# Editing a minibinder against a Vibrio GntR-type protein

The target was the HTH gntR-type domain-containing protein from Vibrio nigripulchritudo.

Target sequence: MNQKATTNISEQLFIKETVEHAIKKQRLKPGQLLLEPPLAKIFNTDRASIKRVLELLQQQGLVVKHEGRGYLVSWPECDKINPIRIALSEDMFLRDDPVFVFNE

Starting binder: MFEDIVDYLESQSDEEVIIFLELLVAKLEILENRLRIVEEELAEGGDEEEEERRREIRRIRRTLRNLRRLLRRIRRRFRGNRRIRRFFRRWRNQ

Modelled complex:
């Protein structure tokens, strides 16, 4: 698995780790929109690799796919989810508006 | 080597430039930590993989130089932008 032919998988894991780190350190804030073309440029890779990374991050609950407009960053500290907070977020998403940000 | 990236960023909103910069810094932080770990492993004298660790250290150092160079180029190109200047001021003070 360390052959050049599998470099794409190792690259994808590094990209995933980088984005995950940024989210967990709150460098990326909840509600920020991650788009595949800019991410591909950041990591100098193809869009398919970025899509796979974003899908893995979604499975972890760190991002949420949004109407084909990319992926919204979730708030990682909400793992111990307050139901009232989630209900308010759903109201914000009823208008399909990506401006919902916990900006204090 | 990053002319397309910096030109691309000039066409993006301040918010998207900030997201790009935060991810570059995250990448730099991960690589700095990986470099420290591999340097510590090399110093402990695990002889079986010493040459591979030296090659990894060189690769990481090269990547870090390129990332730092890219960050400086972005700072220079966006020096007239208050939000981007504030980002670099904040990052420098960390």
């Amino acid at each position: 698995m360390n052959q050049k032919a599998t470099t794409n998988i190792s690259e994808q894991l590094f990209i995933k780790e980088t984005v995950e780190h940024a989210i967990k350190k709150q460098r990326l804030k909840p509600g920020q929109l991650l788009l595949e073309p800019p991410l591909a440029k950041i990591f100098n890779t193809d869009r398919a690799s970025i899509k796979r990374v974003l899908e893995l991050l979604q499975q972890q609950g760190l991002v949420v796919k949004h109407e084909g407009r990319g992926y919204l960053v979730s708030w990682p500290e909400c793992d111990k989810i307050n139901p009232i907070r989630i209900a308010l977020s759903e109201d914000m998403f009823l208008r399909d508006d990506p401006v919902f940000v916990f900006n204090e | 080597m990053f002319e397309d990236i910096v030109d691309y960023l000039e066409s993006q909103s301040d918010e998207e430039v900030i997201i790009f910069l935060e991810l570059l810094v995250a990448k730099l932080e991960i690589l700095e930590n990986r470099l420290r770990i591999v340097e510590e492993e090399l110093a402990e004298g695990g002889d079986e993989e010493e040459e591979e660790r030296r090659r990894e250290i060189r690769r990481i150092r090269r990547t870090l130089r390129n990332l730092r160079r890219l960050l400086r180029r972005i700072r220079r190109r966006f020096r007239g932008n208050r939000r981007i200047r504030r980002f670099f001021r904040r990052w420098r003070n960390q």

None of these binders was made or assayed, so every structure and outcome below is a prediction.

## Design 1: R34F

Arg34, on the binder's second helix, had no stable contact with the target. Replacing it with phenylalanine gave a large predicted loss against the starting design.

Phe34 found no lasting partner either, and the binder shifted. The contacts don't explain the loss, though an aromatic ring may be a poor substitute for a flexible, charged side chain here.

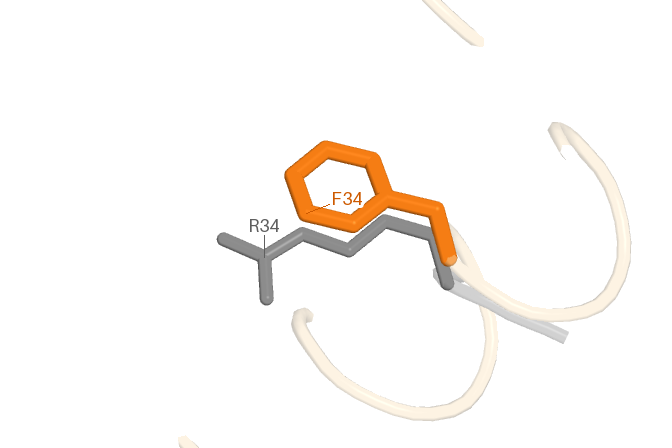
Binder edit R34F, with the old side chain gray and the new one orange; target residues, otherwise blue, are too distant to appear. The close-ups each come from a single predicted structure, whose polar contacts are dashed; the text follows the consensus of the predictions, so the two can differ.

## Design 2: I19N

The binder's Ile19, on helix 2, rested against the target's Leu28 and Gln32. With asparagine there, the predicted loss was large.

No reliable binding arrangement emerged. Asparagine is close to isoleucine in size but polar, so the likely cost was the hydrophobic cover over target Leu28.

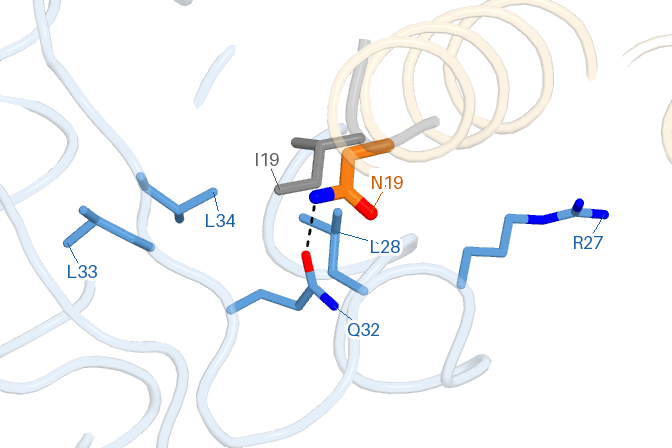
Binder edit I19N beside target Arg27, Leu28, Gln32, Leu33 and Leu34.

## Design 3: E29V

Valine replaced the binder's Glu29, a helix 2 residue that hydrogen-bonded to target His21 and formed a salt bridge with target Arg27. The result was a predicted loss.

Val29 only grazed those residues, the binder moved, and its Val25 came away from target Arg27. A short hydrocarbon cannot make glutamate's polar interactions, and apparently nothing here compensated for them.

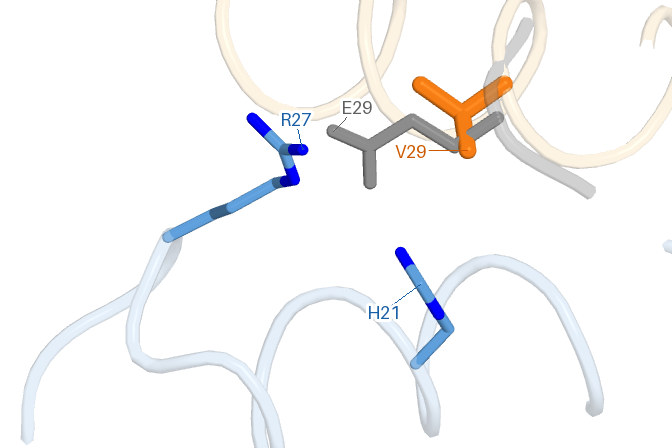
Binder edit E29V with target His21 and Arg27.

## Design 4: E22K

Glu22, on binder helix 2, lay against target Arg27 and paired with its charge. Switching to lysine brought a large predicted loss.

The binder could no longer be placed with confidence. The edit probably removed an important salt bridge while also setting one positive charge beside another.

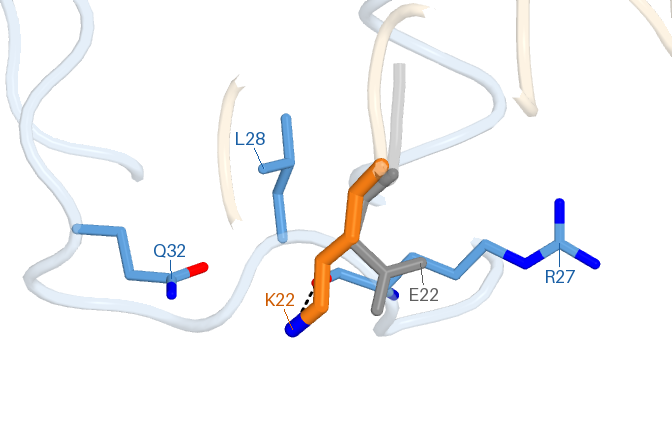
Binder edit E22K near target Arg27, Leu28 and Gln32.

## Design 5: E15Y

Near the start of helix 2, the binder's Glu15 hydrogen-bonded to target Gln32. A large predicted loss followed its change to tyrosine.

Tyr15 packed against target Gln32 and Phe100 and hydrogen-bonded to the backbone of target Leu33, but the binder also shifted. Accommodating the ring may have worsened the overall fit, so new contacts alone are weak evidence of progress.

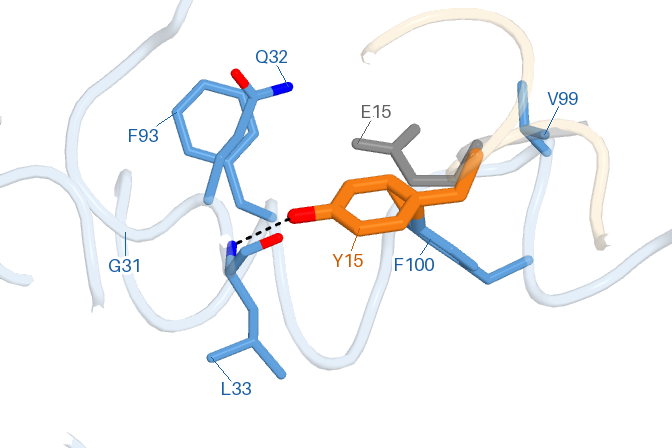
Binder edit E15Y with target Gln32, Leu33 and Phe100, the old binder overlaid on the new pose.

## Design 6: F2L+E16Q+I37T

The binder's Phe2 on helix 1 and Ile37 on helix 2 had no consistent target partners, while Glu16 on helix 2 just brushed target Leu35. Changing them to leucine, threonine and glutamine, respectively, produced a predicted gain. This replaced the starting binder as the best design so far, and all three edits were carried forward.

Gln16 packed against target Leu35 and hydrogen-bonded to the backbone of target Leu33, while Leu2 and Thr37 stayed unengaged. As the binder resettled, its Phe20 reached target Pro38, its Leu24 met target Ile42, and its Lys27 hydrogen-bonded to that isoleucine's backbone. Glutamine can donate a hydrogen bond and carries no charge into a nonpolar patch, which plausibly helped, but no edit was tried alone and the credit belongs to the set.

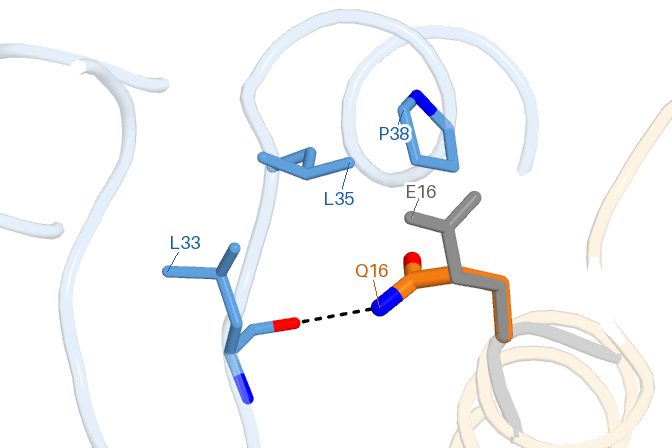
Binder edit E16Q with target Leu33, Leu35 and Pro38, the old binder overlaid on the new pose.

## Design 7: R34F

In the best design so far, the binder's Arg34 touched target Leu94. Phenylalanine in this background caused a large predicted loss.

The ring held no steady contact, the pose changed, and binder Ile30 parted from target Glu17. Losses in both backgrounds suggest that this position prefers a flexible, positive side chain.

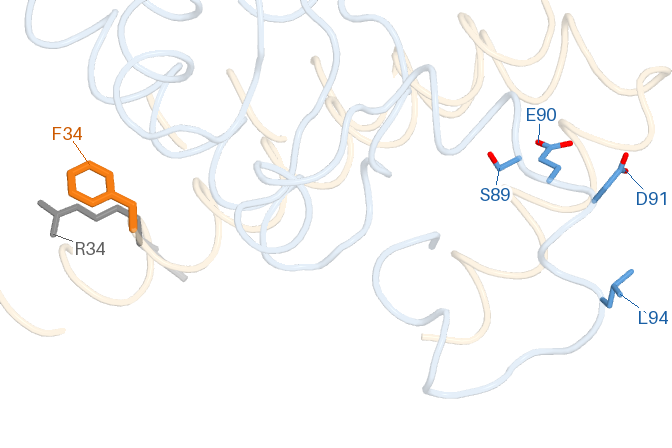
Binder edit R34F near target Ser89, Glu90, Asp91 and Leu94.

## Design 8: V25L

Val25, on binder helix 2, leaned on target Arg27. Lengthening it to leucine led to a predicted loss.

Despite its extra carbon, Leu25 hardly reached the arginine. The binder moved, and its Glu15 lost the hydrogen bond to target Gln32. The compact valine probably fitted this spot better.

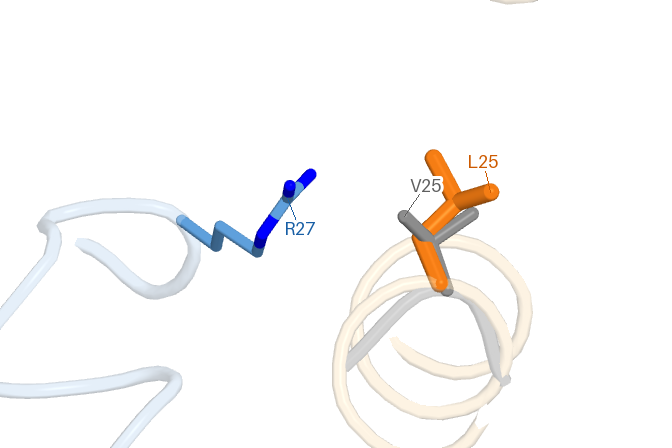
Binder edit V25L beside target Arg27, the old binder overlaid on the new pose.

## Design 9: K27L

The binder's Lys27, on helix 2, lay against target Phe14 and Phe43 and hydrogen-bonded to the backbone of target Ile42. Leucine in its place came out as a predicted loss.

Leu27 touched target Phe14 and Thr18 but could not make the hydrogen bond. Binder Phe20, Leu24 and Leu31 also lost their respective contacts with target Pro38, Ile42 and Phe14. Lysine's long, unbranched stem may fit among the aromatic rings while letting its neighbours pack.

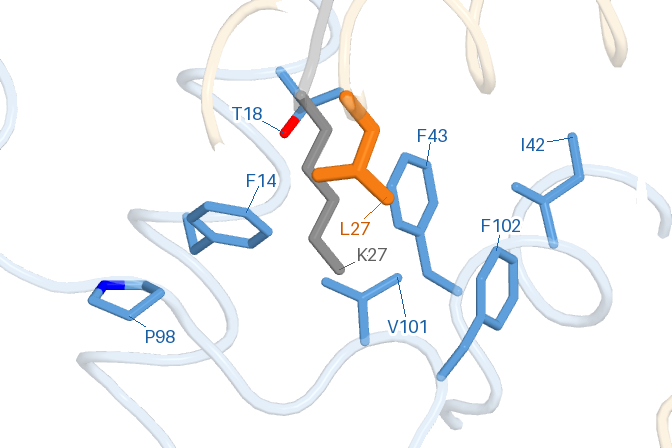
Binder edit K27L with target residues including Phe14, Thr18, Ile42 and Phe43.

## Design 10: Y8F+I19R+K27R

These edits changed binder Tyr8 on helix 1, which touched target Pro38 and Lys41; Ile19, which covered target Leu28 and Gln32; and Lys27, which met target Phe14, Ile42 and Phe43. Together they gave a large predicted loss.

There was no dependable pose to inspect. Putting a charge at the hydrophobic position 19 is a reasonable suspect, given I19N, but the effects cannot be separated.

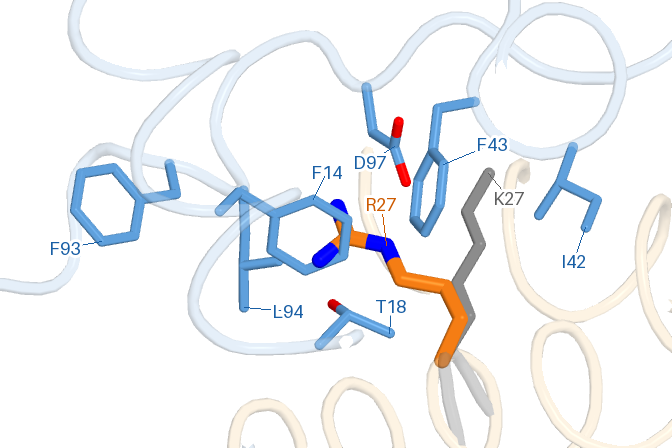
Binder edit K27R near target Phe14, Thr18, Ile42 and Phe43, the variant overlaid on the earlier pose.

## Design 11: A26V+E29T+N66Q

On binder helix 2, Ala26 sat against target Ala22, and Glu29 hydrogen-bonded to target His21 and made salt bridges with target Lys25 and Arg27. Asn66, on helix 3, touched target Phe102. Editing all three left predicted binding about level, and the edits were not kept.

Val26 spread across target Thr18, His21 and Ala22, Thr29 met target Leu94, and Gln66 had no regular partner. In the shifted pose, binder Val25 left target Arg27 and binder Ile30 left target His21. The new packing may have offset the missing polar interactions, although no single edit tested this.

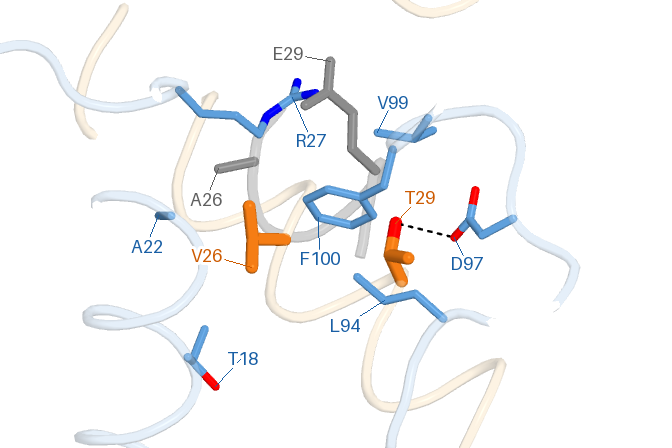
Binder edits A26V+E29T with target residues including Thr18, Ala22, Arg27 and Leu94.

## Design 12: Y8E

Glutamate replaced the binder's Tyr8, which lay against target Pro38 and Lys41. The predicted loss was large.

Glu8 stayed against Lys41 and formed a salt bridge with it, but no longer touched Pro38. Aromatic rings pack well on proline, and a charge pair competing with water was probably poor compensation.

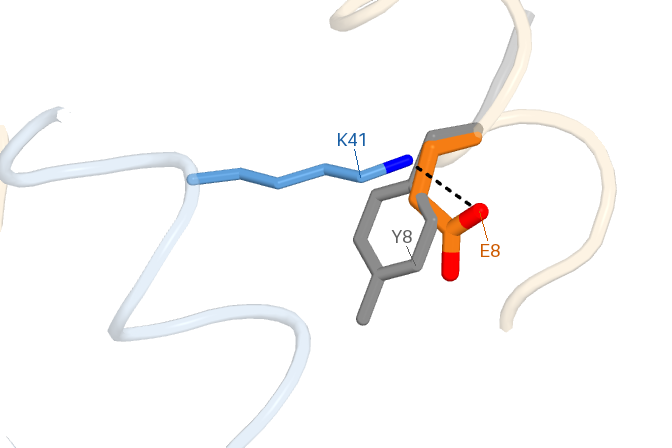
Binder edit Y8E beside target Lys41, the old binder overlaid on the new pose.

## Design 13: E22Y+L70Y+R73K

Binder Glu22 was paired with target Arg27. On helix 3, Leu70 only skimmed target Phe102, and Arg73 had no persistent contact. The combined edits resulted in a large predicted loss.

The binder's placement became uncertain, as it had with E22K. That points toward the missing salt bridge, though the helix 3 edits could have contributed.

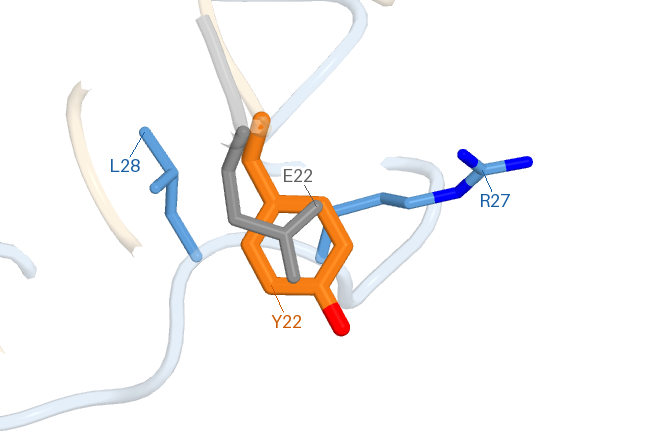
Binder edit E22Y with target Arg27 and Leu28.

## Design 14: R34K

The binder's Arg34, which touched target Leu94, became lysine. Predicted binding was essentially unchanged, so arginine stayed.

Lys34 packed against target Phe14 and formed a salt bridge with target Glu17. Alongside the R34F results, this suggests that either long, positive side chain can serve here.

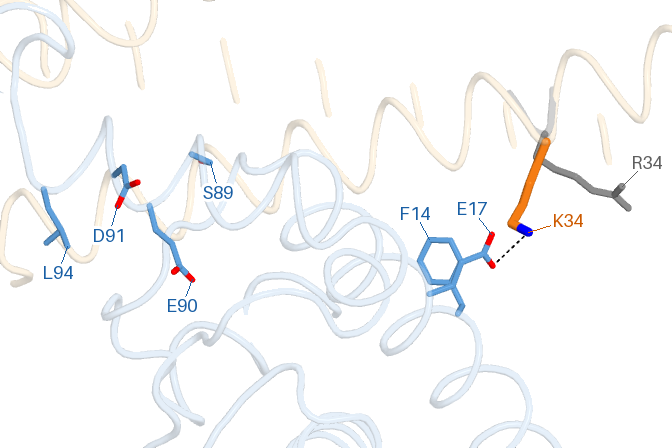
Binder edit R34K with target residues including Phe14, Glu17 and Leu94.

## Design 15: T63D

Thr63, on binder helix 3, made no sustained contact with the target. Aspartate there yielded a predicted gain and was carried into the new best design so far.

Asp63 did not engage the target either, although the pose shifted, so the contacts leave the gain unexplained. A negative charge might steady this arginine-rich helix, but that is conjecture.

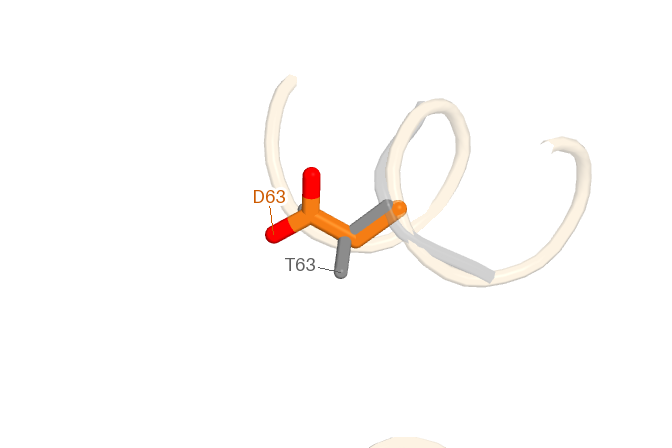
Binder edit T63D, the old binder overlaid on the new pose, with no target residue near enough to draw.

## Design 16: F20S

The binder's Phe20, on helix 2, rested on target Pro38 and Ile42. Shrinking it to serine gave a predicted gain, and the edit was kept.

Ser20 still touched Ile42, and the binder shifted so that its Leu23 reached target Phe43. Binder Leu24 left target Ile42, while binder Lys27 gave up its hydrogen bond to that residue and its contact with Phe43, so those interactions were apparently dispensable. Removing the ring may have let Leu23 settle further into the hydrophobic patch.

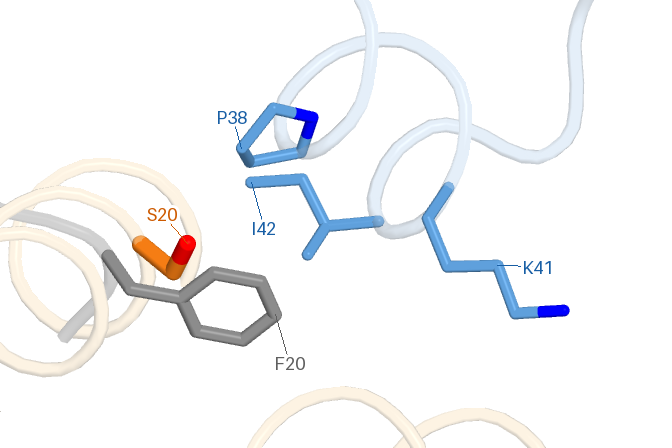
Binder edit F20S with target Pro38, Lys41 and Ile42.

## The final design and what this target favors

The overall best design carried F2L+E16Q+F20S+I37T+T63D. It showed a large predicted gain over the start, with a confidently modelled interface.

Final binder: MLEDIVDYLESQSDEQVIISLELLVAKLEILENRLRTVEEELAEGGDEEEEERRREIRRIRRDLRNLRRLLRRIRRRFRGNRRIRRFFRRWRNQ

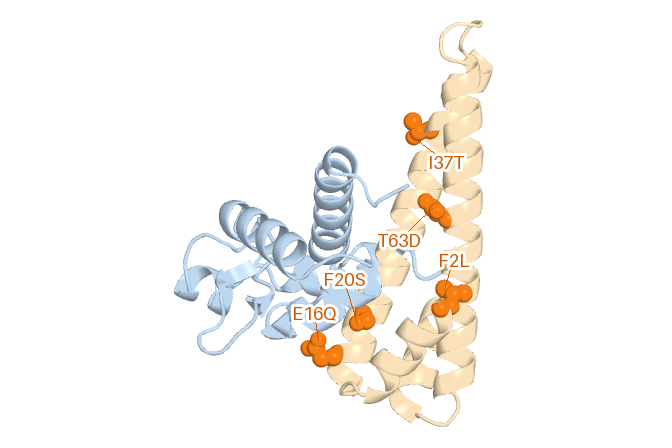
The final complex, with the target pale blue, the binder pale orange and side chains that differ from the start as orange spheres.

The predictions favor an interface carried by binder helix 2, with a hydrophobic centre. In the final model, its Leu23 sat among target Val19, Leu28, Leu39, Ile42 and Phe43, its Ile19 covered target Leu28, and its Lys27, Ile30 and Leu31 gathered around target Phe14. From helix 1, Tyr8 supplied an aromatic ring against target Pro38 and Lys41.

Around that centre, they favor acidic binder residues at 22 and, less strictly, 29 to meet target Arg27, with a compact valine at 25. They also favor hydrogen bonds from binder Glu15 and Gln16 to target Gln32 and the Leu33 backbone, a small serine at binder position 20, and arginine or lysine at 34 near target Glu17.

The binder changes they argue against are a polar residue at 19, removal of the acid at 22, aromatic rings at 15 or 34, leucine at 25 or 27, and trading the ring at 8 for a salt bridge.